Biochemist: The target is S-adenosylmethionine decarboxylase proenzyme from Cyanophyceae: MEFCGTHLLVEFSDCRNTELLDDLDQIEEVMREGLKVANFTLVQLFSHKFYPIGVTSVAIVSESHVSIHTYPETGHASIDIFHCSDGSLQLLRLMDYLKLHFEPSQFSYAEATRGRHLKVSTSTSACLLHSVA

The starting design is a 93-residue minibinder: GSVNLSPEEKKEITEKAEKKFNLLVKHENLSESVKDFLAKILKYFKEQMSKKKAKELMEELLDMADDFLLKNDISMEDLSIIYSFIYHIVPLL

Predicted starting complex, target first:
Amino acid sequence: MEFCGTHLLVEFSDCRNTELLDDLDQIEEVMREGLKVANFTLVQLFSHKFYPIGVTSVAIVSESHVSIHTYPETGHASIDIFHCSDGSLQLLRLMDYLKLHFEPSQFSYAEATRGRHLKVSTSTSACLLHSVA
Amino acid sequence: GSVNLSPEEKKEITEKAEKKFNLLVKHENLSESVKDFLAKILKYFKEQMSKKKAKELMEELLDMADDFLLKNDISMEDLSIIYSFIYHIVPLL
Repeated sequence: MEFCGTHLLVEFSDCRNTELLDDLDQIEEVMREGLKVANFTLVQLFSHKFYPIGVTSVAIVSESHVSIHTYPETGHASIDIFHCSDGSLQLLRLMDYLKLHFEPSQFSYAEATRGRHLKVSTSTSACLLHSVA
Repeated sequence: GSVNLSPEEKKEITEKAEKKFNLLVKHENLSESVKDFLAKILKYFKEQMSKKKAKELMEELLDMADDFLLKNDISMEDLSIIYSFIYHIVPLL
């Protein structure tokens, strides 16, 4: 299979919404609302609160999956947004919705083309080096 | 929530949305096409805020932004600004 989907690997750094980073219920609320706004269909949502701090939230969606992993100790969130077809606008809508709520001072992302020939690339609509707000 | 707005509520929401628009245009290095598009978003918001529920209006504004992105070669920064504007004005309802 030549093409299996598009994957955004998103990094939010120095997040100003520090309460969100360690609050499982708020992360689940942001995930559910972001998925609705971005037109993903939520199938199941599973989250785990780590000790001493940190949250992982994983959504199975009809379009594939979305995950959020937080590092409150450094004010950071790592996010996966995978769409198994041509869903580039849905990926961007969701990334920017999450950016609204985490309030990162810097962010970056990479786009990976999934399939037989894995590619990680920068495009005019996706900039790997854009880490300044 | 957006249906049955009083004249006072409509005025207050309009002023808040216009303030956000003016801040973006004044302090961002935006192309004329993006500035014109943000003005189109603001105009549609003001025309429809008394006629549609917030959820419906959000979907329509995001669809307008998606269409603009598909038809224009704009940067990721400009996309983020457009979505951010929509995400900040619709909740005013």

Where does it sit?

Structural biologist: Its third and fourth helices lie against a target helix, where L89, L92, Y97 and L100 offer nonpolar surface around the charged R93 and D96. Every structure and outcome here is computed, with no experimental check.

Biochemist: With M76F, E77T and Y87A, does the binder attach better than before?

Structural biologist: No, it is predicted to attach far less well, with no reliable pose. Binder M76 originally touches target L92, and E77 has no steady partner. Binder Y87 contacts target V37, D96, Y97 and L100 and hydrogen-bonds to the R93 backbone. Losing that ring is the likeliest cause, though the swaps aren't separated.

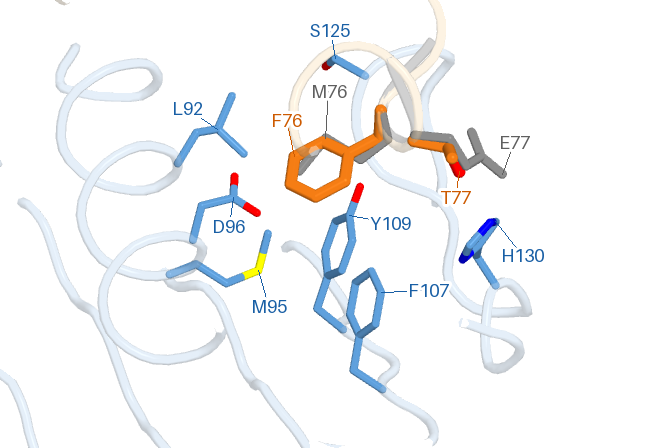
M76F and E77T near target L92, Y109 and S125, with old side chains gray, new ones orange and target residues blue. Here and below, any dashes link polar atoms that lie close in one sampled model; the description keeps to bonds found in a majority of the models.

Biochemist: True or false: with L62F, D66G and E77Q, the binder no longer matches the running best.

Structural biologist: True; predicted binding is far worse and the placement uncertain. Binder L62 and D66 both hold target R93, D66 through a salt bridge while also touching target L89. Glycine removes that charge and may loosen the helix, while phenylalanine may crowd the arginine.

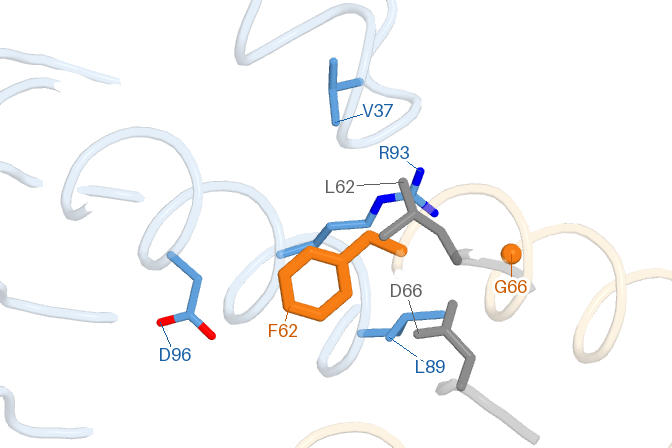
L62F and D66G beside target L89 and R93.

Biochemist: Would you keep or drop the L62E, D66Y, S75Q mutant?

Structural biologist: Drop it; modelled binding suffers badly, and no clear pose emerges. Binder S75 has no steady contact, but the other swaps again disturb two partners of target R93. A new acid at 62 apparently cannot replace them.

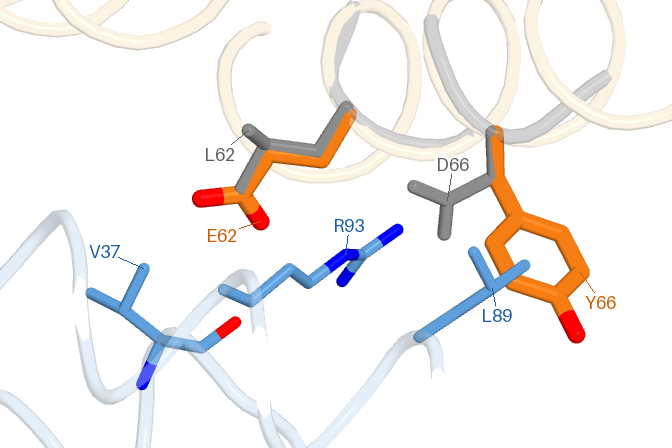
L62E and D66Y near target V37, L89 and R93.

Biochemist: Does E28Y outperform the running best?

Structural biologist: No, it is predicted to underperform. Binder E28 sits in a loop with no steady hold on the target, and the mutant can't be placed reliably, so the contacts don't explain the loss.

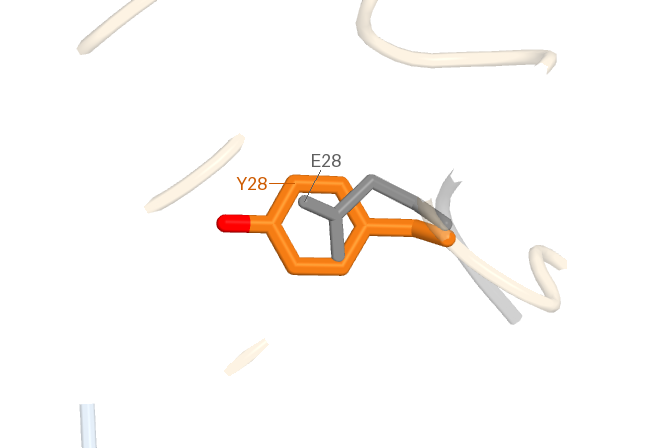
E28Y, with no target residue near enough to draw.

Biochemist: Does E59Y bind less well than the running best?

Structural biologist: No, it is predicted to bind better and becomes the running best. On the third helix, an unengaged glutamate gives way to a ring resting on target V37, plausibly covering nonpolar surface. Binder H88 also gains contact with target H130.

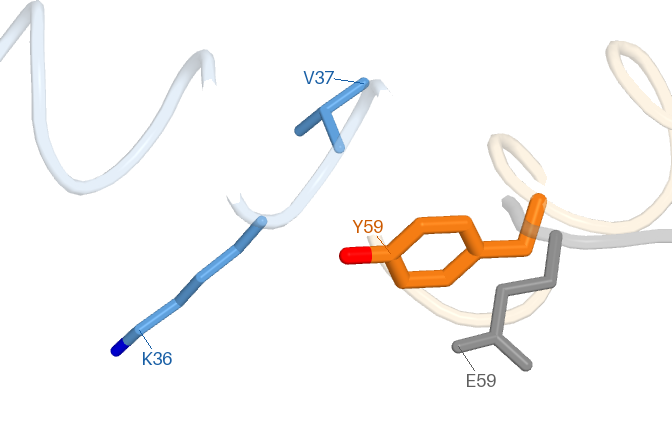
E59Y beside target K36 and V37.

Biochemist: After Y59F and H88I, does the binder attach better?

Structural biologist: No, less well in the prediction. Binder F59 keeps target V37 and adds N39, but I88 retains only target L100, where histidine also reaches L129 and H130. Binder K20 and H27 lose their hold on that same terminal stretch of the target, which may explain the decline.

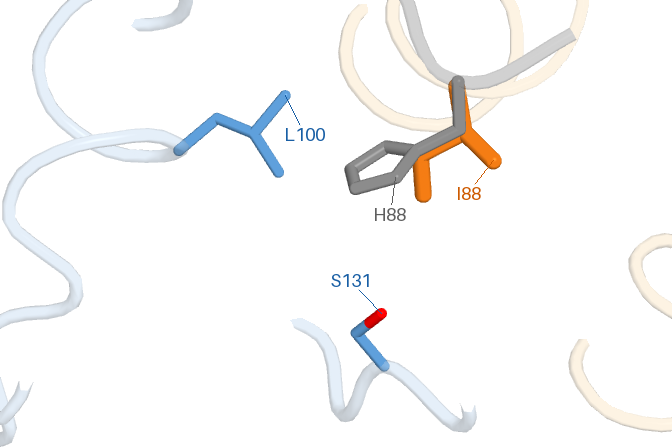
H88I near target L100 and S131.

Biochemist: True or false: with M76V, the binder no longer binds as well as the running best.

Structural biologist: True, it is expected to bind less well. Valine keeps target L92 and adds Y109, but binder H27 loses target L128, and binder K55 approaches the similarly charged target K36. Those distant changes may outweigh the local gain.

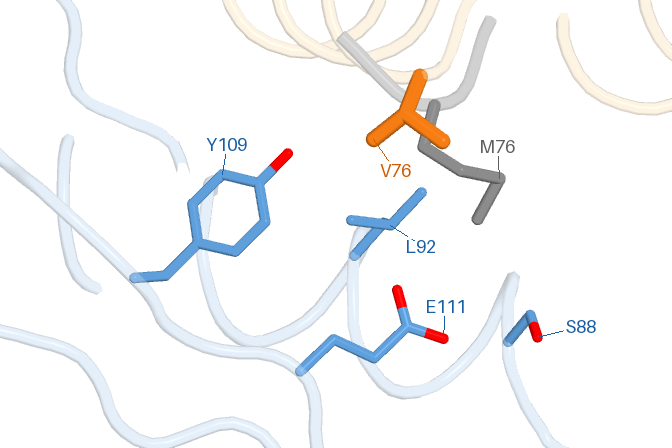
M76V near target L92 and Y109.

Biochemist: Would you keep or drop S33E?

Structural biologist: Either way; predicted binding hardly shifts. Neither side chain at this second-helix position engages the target steadily. The running best retains serine.

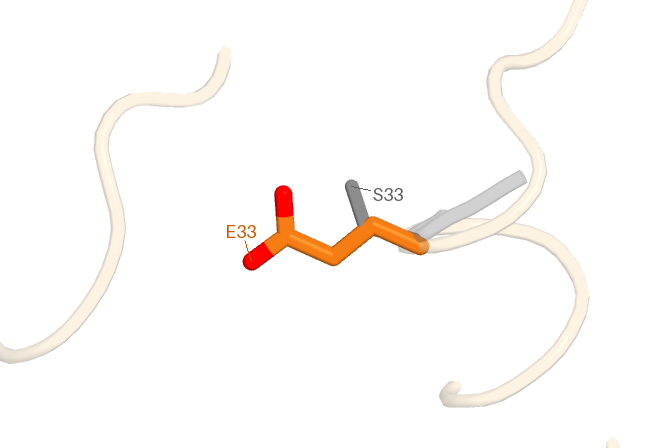
S33E, with no target residue within drawing range.

Biochemist: Does S80K outperform the running best?

Structural biologist: No, it is computed to underperform greatly, with no dependable pose. Binder S80 hydrogen-bonds to target D96. Lysine might seem a natural partner for an acid, but it is probably too long for this spot.

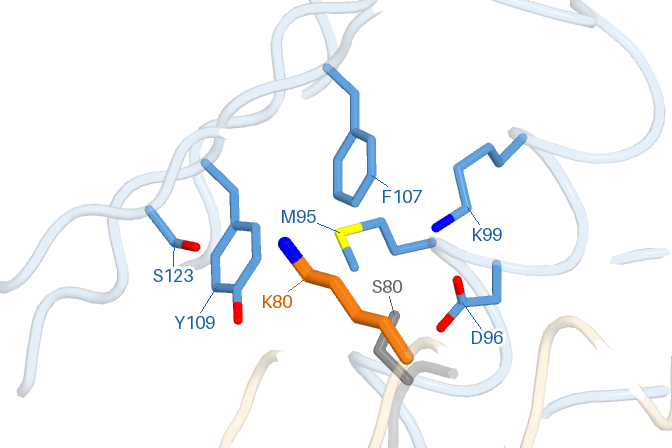
S80K among target M95, D96, K99 and F107.

Biochemist: Does H88M bind less well than the running best?

Structural biologist: Yes, less well by prediction, and its position is uncertain. Binder H88 spans target L100, L129 and H130. A flat, polar ring may fit between those two helices better than a flexible chain.

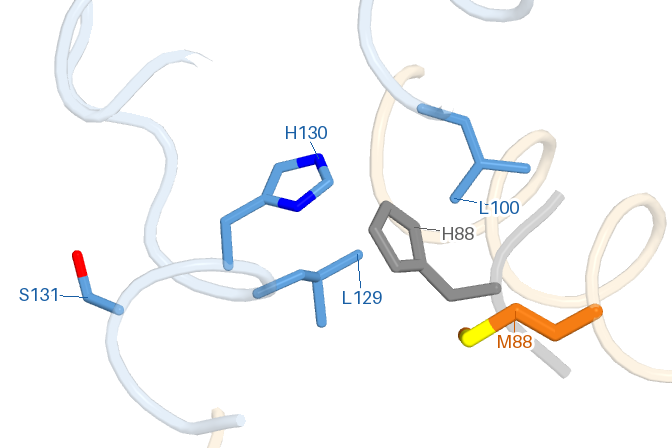
H88M beside target L100, L129 and H130.

Biochemist: With K20M and M76V, does the binder attach better?

Structural biologist: No, modelled attachment is far weaker, without a trustworthy pose. Binder K20, on the first helix, lies against target L129 and hydrogen-bonds to the H130 backbone. Methionine can't make that bond, which may compound the cost of M76V.

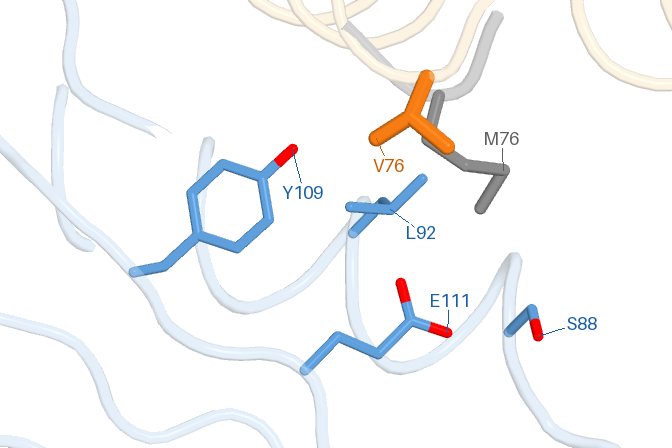
M76V with target S88, L92, Y109 and E111.

Biochemist: True or false: with K20F, the binder falls short of the running best.

Structural biologist: True, far short in predicted binding, and no pose is convincing. Phenylalanine also gives up the bond to target H130, and its rigid ring may fit poorly against L129.

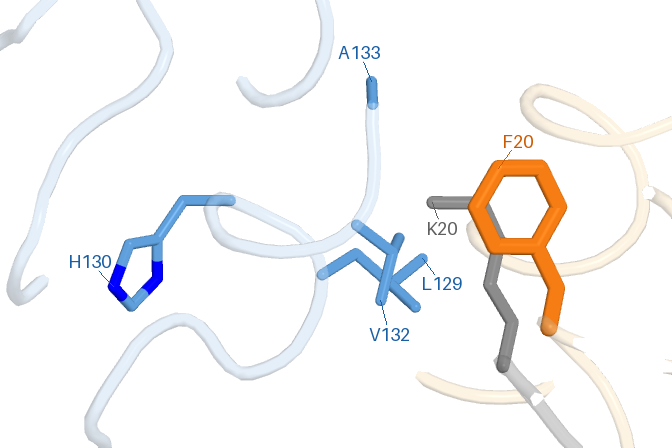
K20F near target L129, H130 and V132.

Biochemist: Would you keep or drop the K20M, M76V, L79K mutant?

Structural biologist: Keep it; predicted binding improves greatly, and all three swaps join E59Y in the running best. Binder M20 touches target L129 and V132, and V76 touches target L92 and Y109. Binder K79 keeps leucine's contact with target L92 and adds L89. Elsewhere, binder L23 gains target V132, while H88 loses target H130.

The other two swaps fare badly as a pair, so L79K makes the difference in this combination. Lysine's long hydrocarbon stem may lie across both leucines while its charge stays in water.

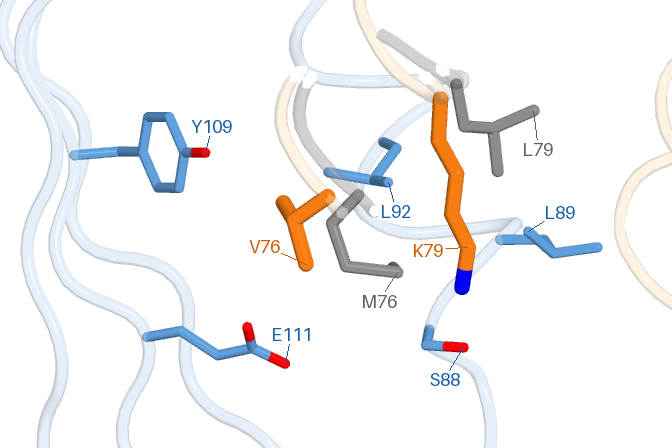
M76V and L79K beside target L89, L92 and Y109.

Biochemist: Does K16R with E77N outperform the running best?

Structural biologist: No, they are predicted to perform alike, so neither swap stays. Binder position 16 loses a glancing touch on target V132, position 77 trades faint contacts with target Y109 and S125 for a hydrogen bond to S125, and binder L23 gains target L128. These changes may be minor or may cancel.

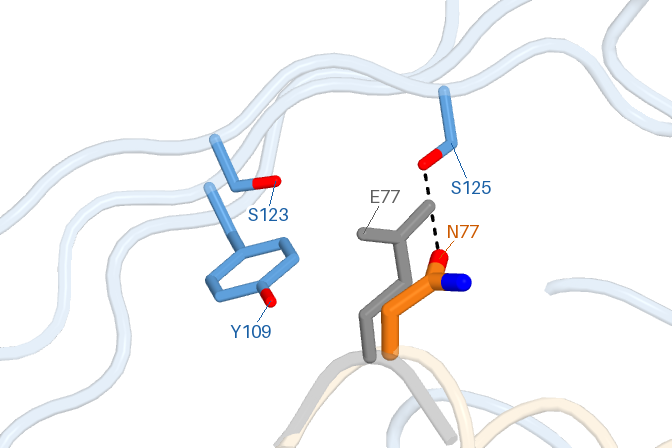
E77N near target Y109, S123 and S125.

Biochemist: Does the M20K, Y59K, D63E mutant bind less well than the running best?

Structural biologist: Yes, far less well as modelled. Binder position 20 loses target V132, and 59 loses target V37. Binder E63 only grazes target R93, where aspartate forms a salt bridge, suggesting that length matters as well as charge. Binder K55 also loses its salt bridge to target E33, and M58 its contact with target V37. Binder L23 gains target L128 and L129, apparently too little compensation.

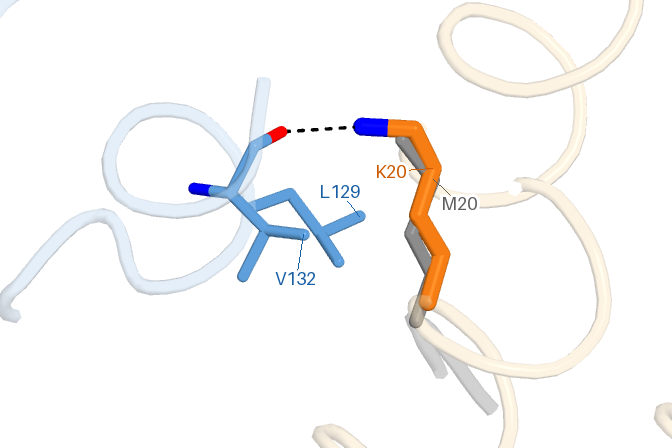
M20K beside target L129 and V132.

Biochemist: After L24F, does the binder attach better?

Structural biologist: No, it is expected to attach far less well, with no settled placement. Binder L24 rests against target L129, and a bulkier ring probably doesn't fit there.

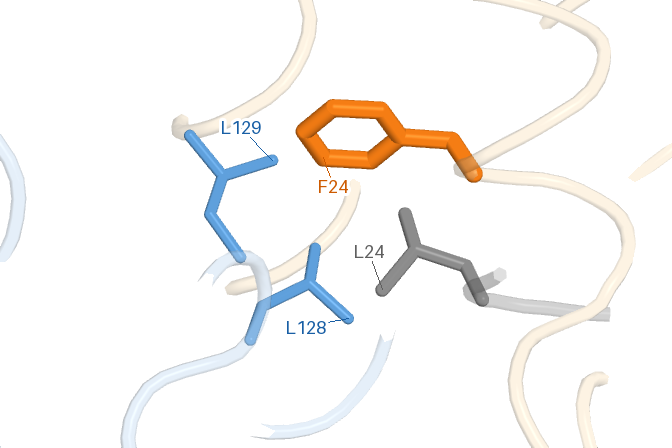
L24F near target L128 and L129.

Biochemist: True or false: with E28Y and P91H, the binder no longer matches the running best.

Structural biologist: False; predicted binding is far better, and both swaps stay. Binder E28 by now touches target L128. Tyrosine keeps that contact and hydrogen-bonds to target S125 and the A126 backbone. Binder H91 reaches target L100, where proline has no steady contact, and binder L23 shifts from target V132 to L128.

E28Y alone hurts the starting design, so it may need a loop already close to the target, or help from P91H. Neither swap can take sole credit.

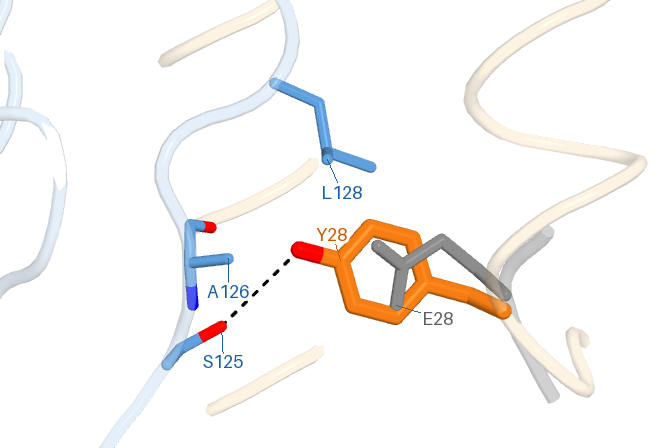
E28Y beside target S125, A126 and L128.

Biochemist: Which design is best overall?

Structural biologist: That last mutant, predicted to bind far better than the start, with a confidently modelled interface. It carries K20M, E28Y, E59Y, M76V, L79K and P91H: GSVNLSPEEKKEITEKAEKMFNLLVKHYNLSESVKDFLAKILKYFKEQMSKKKAKELMYELLDMADDFLLKNDISVEDKSIIYSFIYHIVHLL

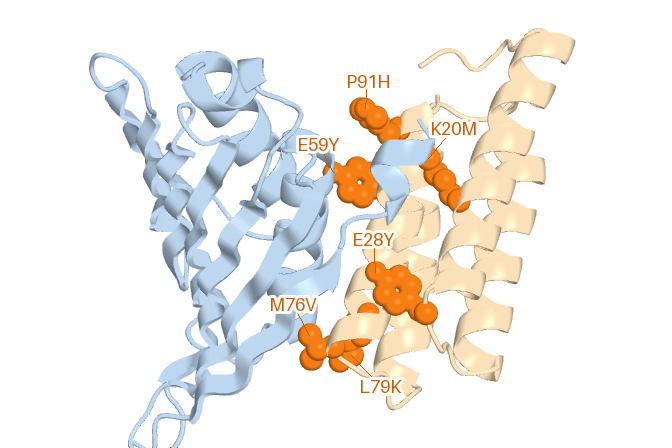
The final complex, with the target pale blue, the binder pale orange and side chains that differ from the start as orange spheres.

Biochemist: What does this target want from a binder?

Structural biologist: At the centre, the predictions favor short acids at binder 63 and 66 for target R93, leucine at 62 alongside, and a small hydrogen-bonding side chain at 80 for target D96. Binder Y83 and Y87 cover that target helix, and H88 bridges target L100 and L129.

Around this, they favor tyrosine at binder 59 for target V37, and aliphatic side chains at 20 and 24 for target L129. Binder M20 and V76 are favored together with K79, which spans target L89 and L92. Binder Y28 and H91, as a pair, extend the edges.

They argue against lysine at binder 80, phenylalanine at 20 or 24, nonpolar replacements for H88, and combinations that strip Y87 or disturb the partners of target R93. A swap that lowers predicted binding in one design can still belong in a better one, so judge each in context.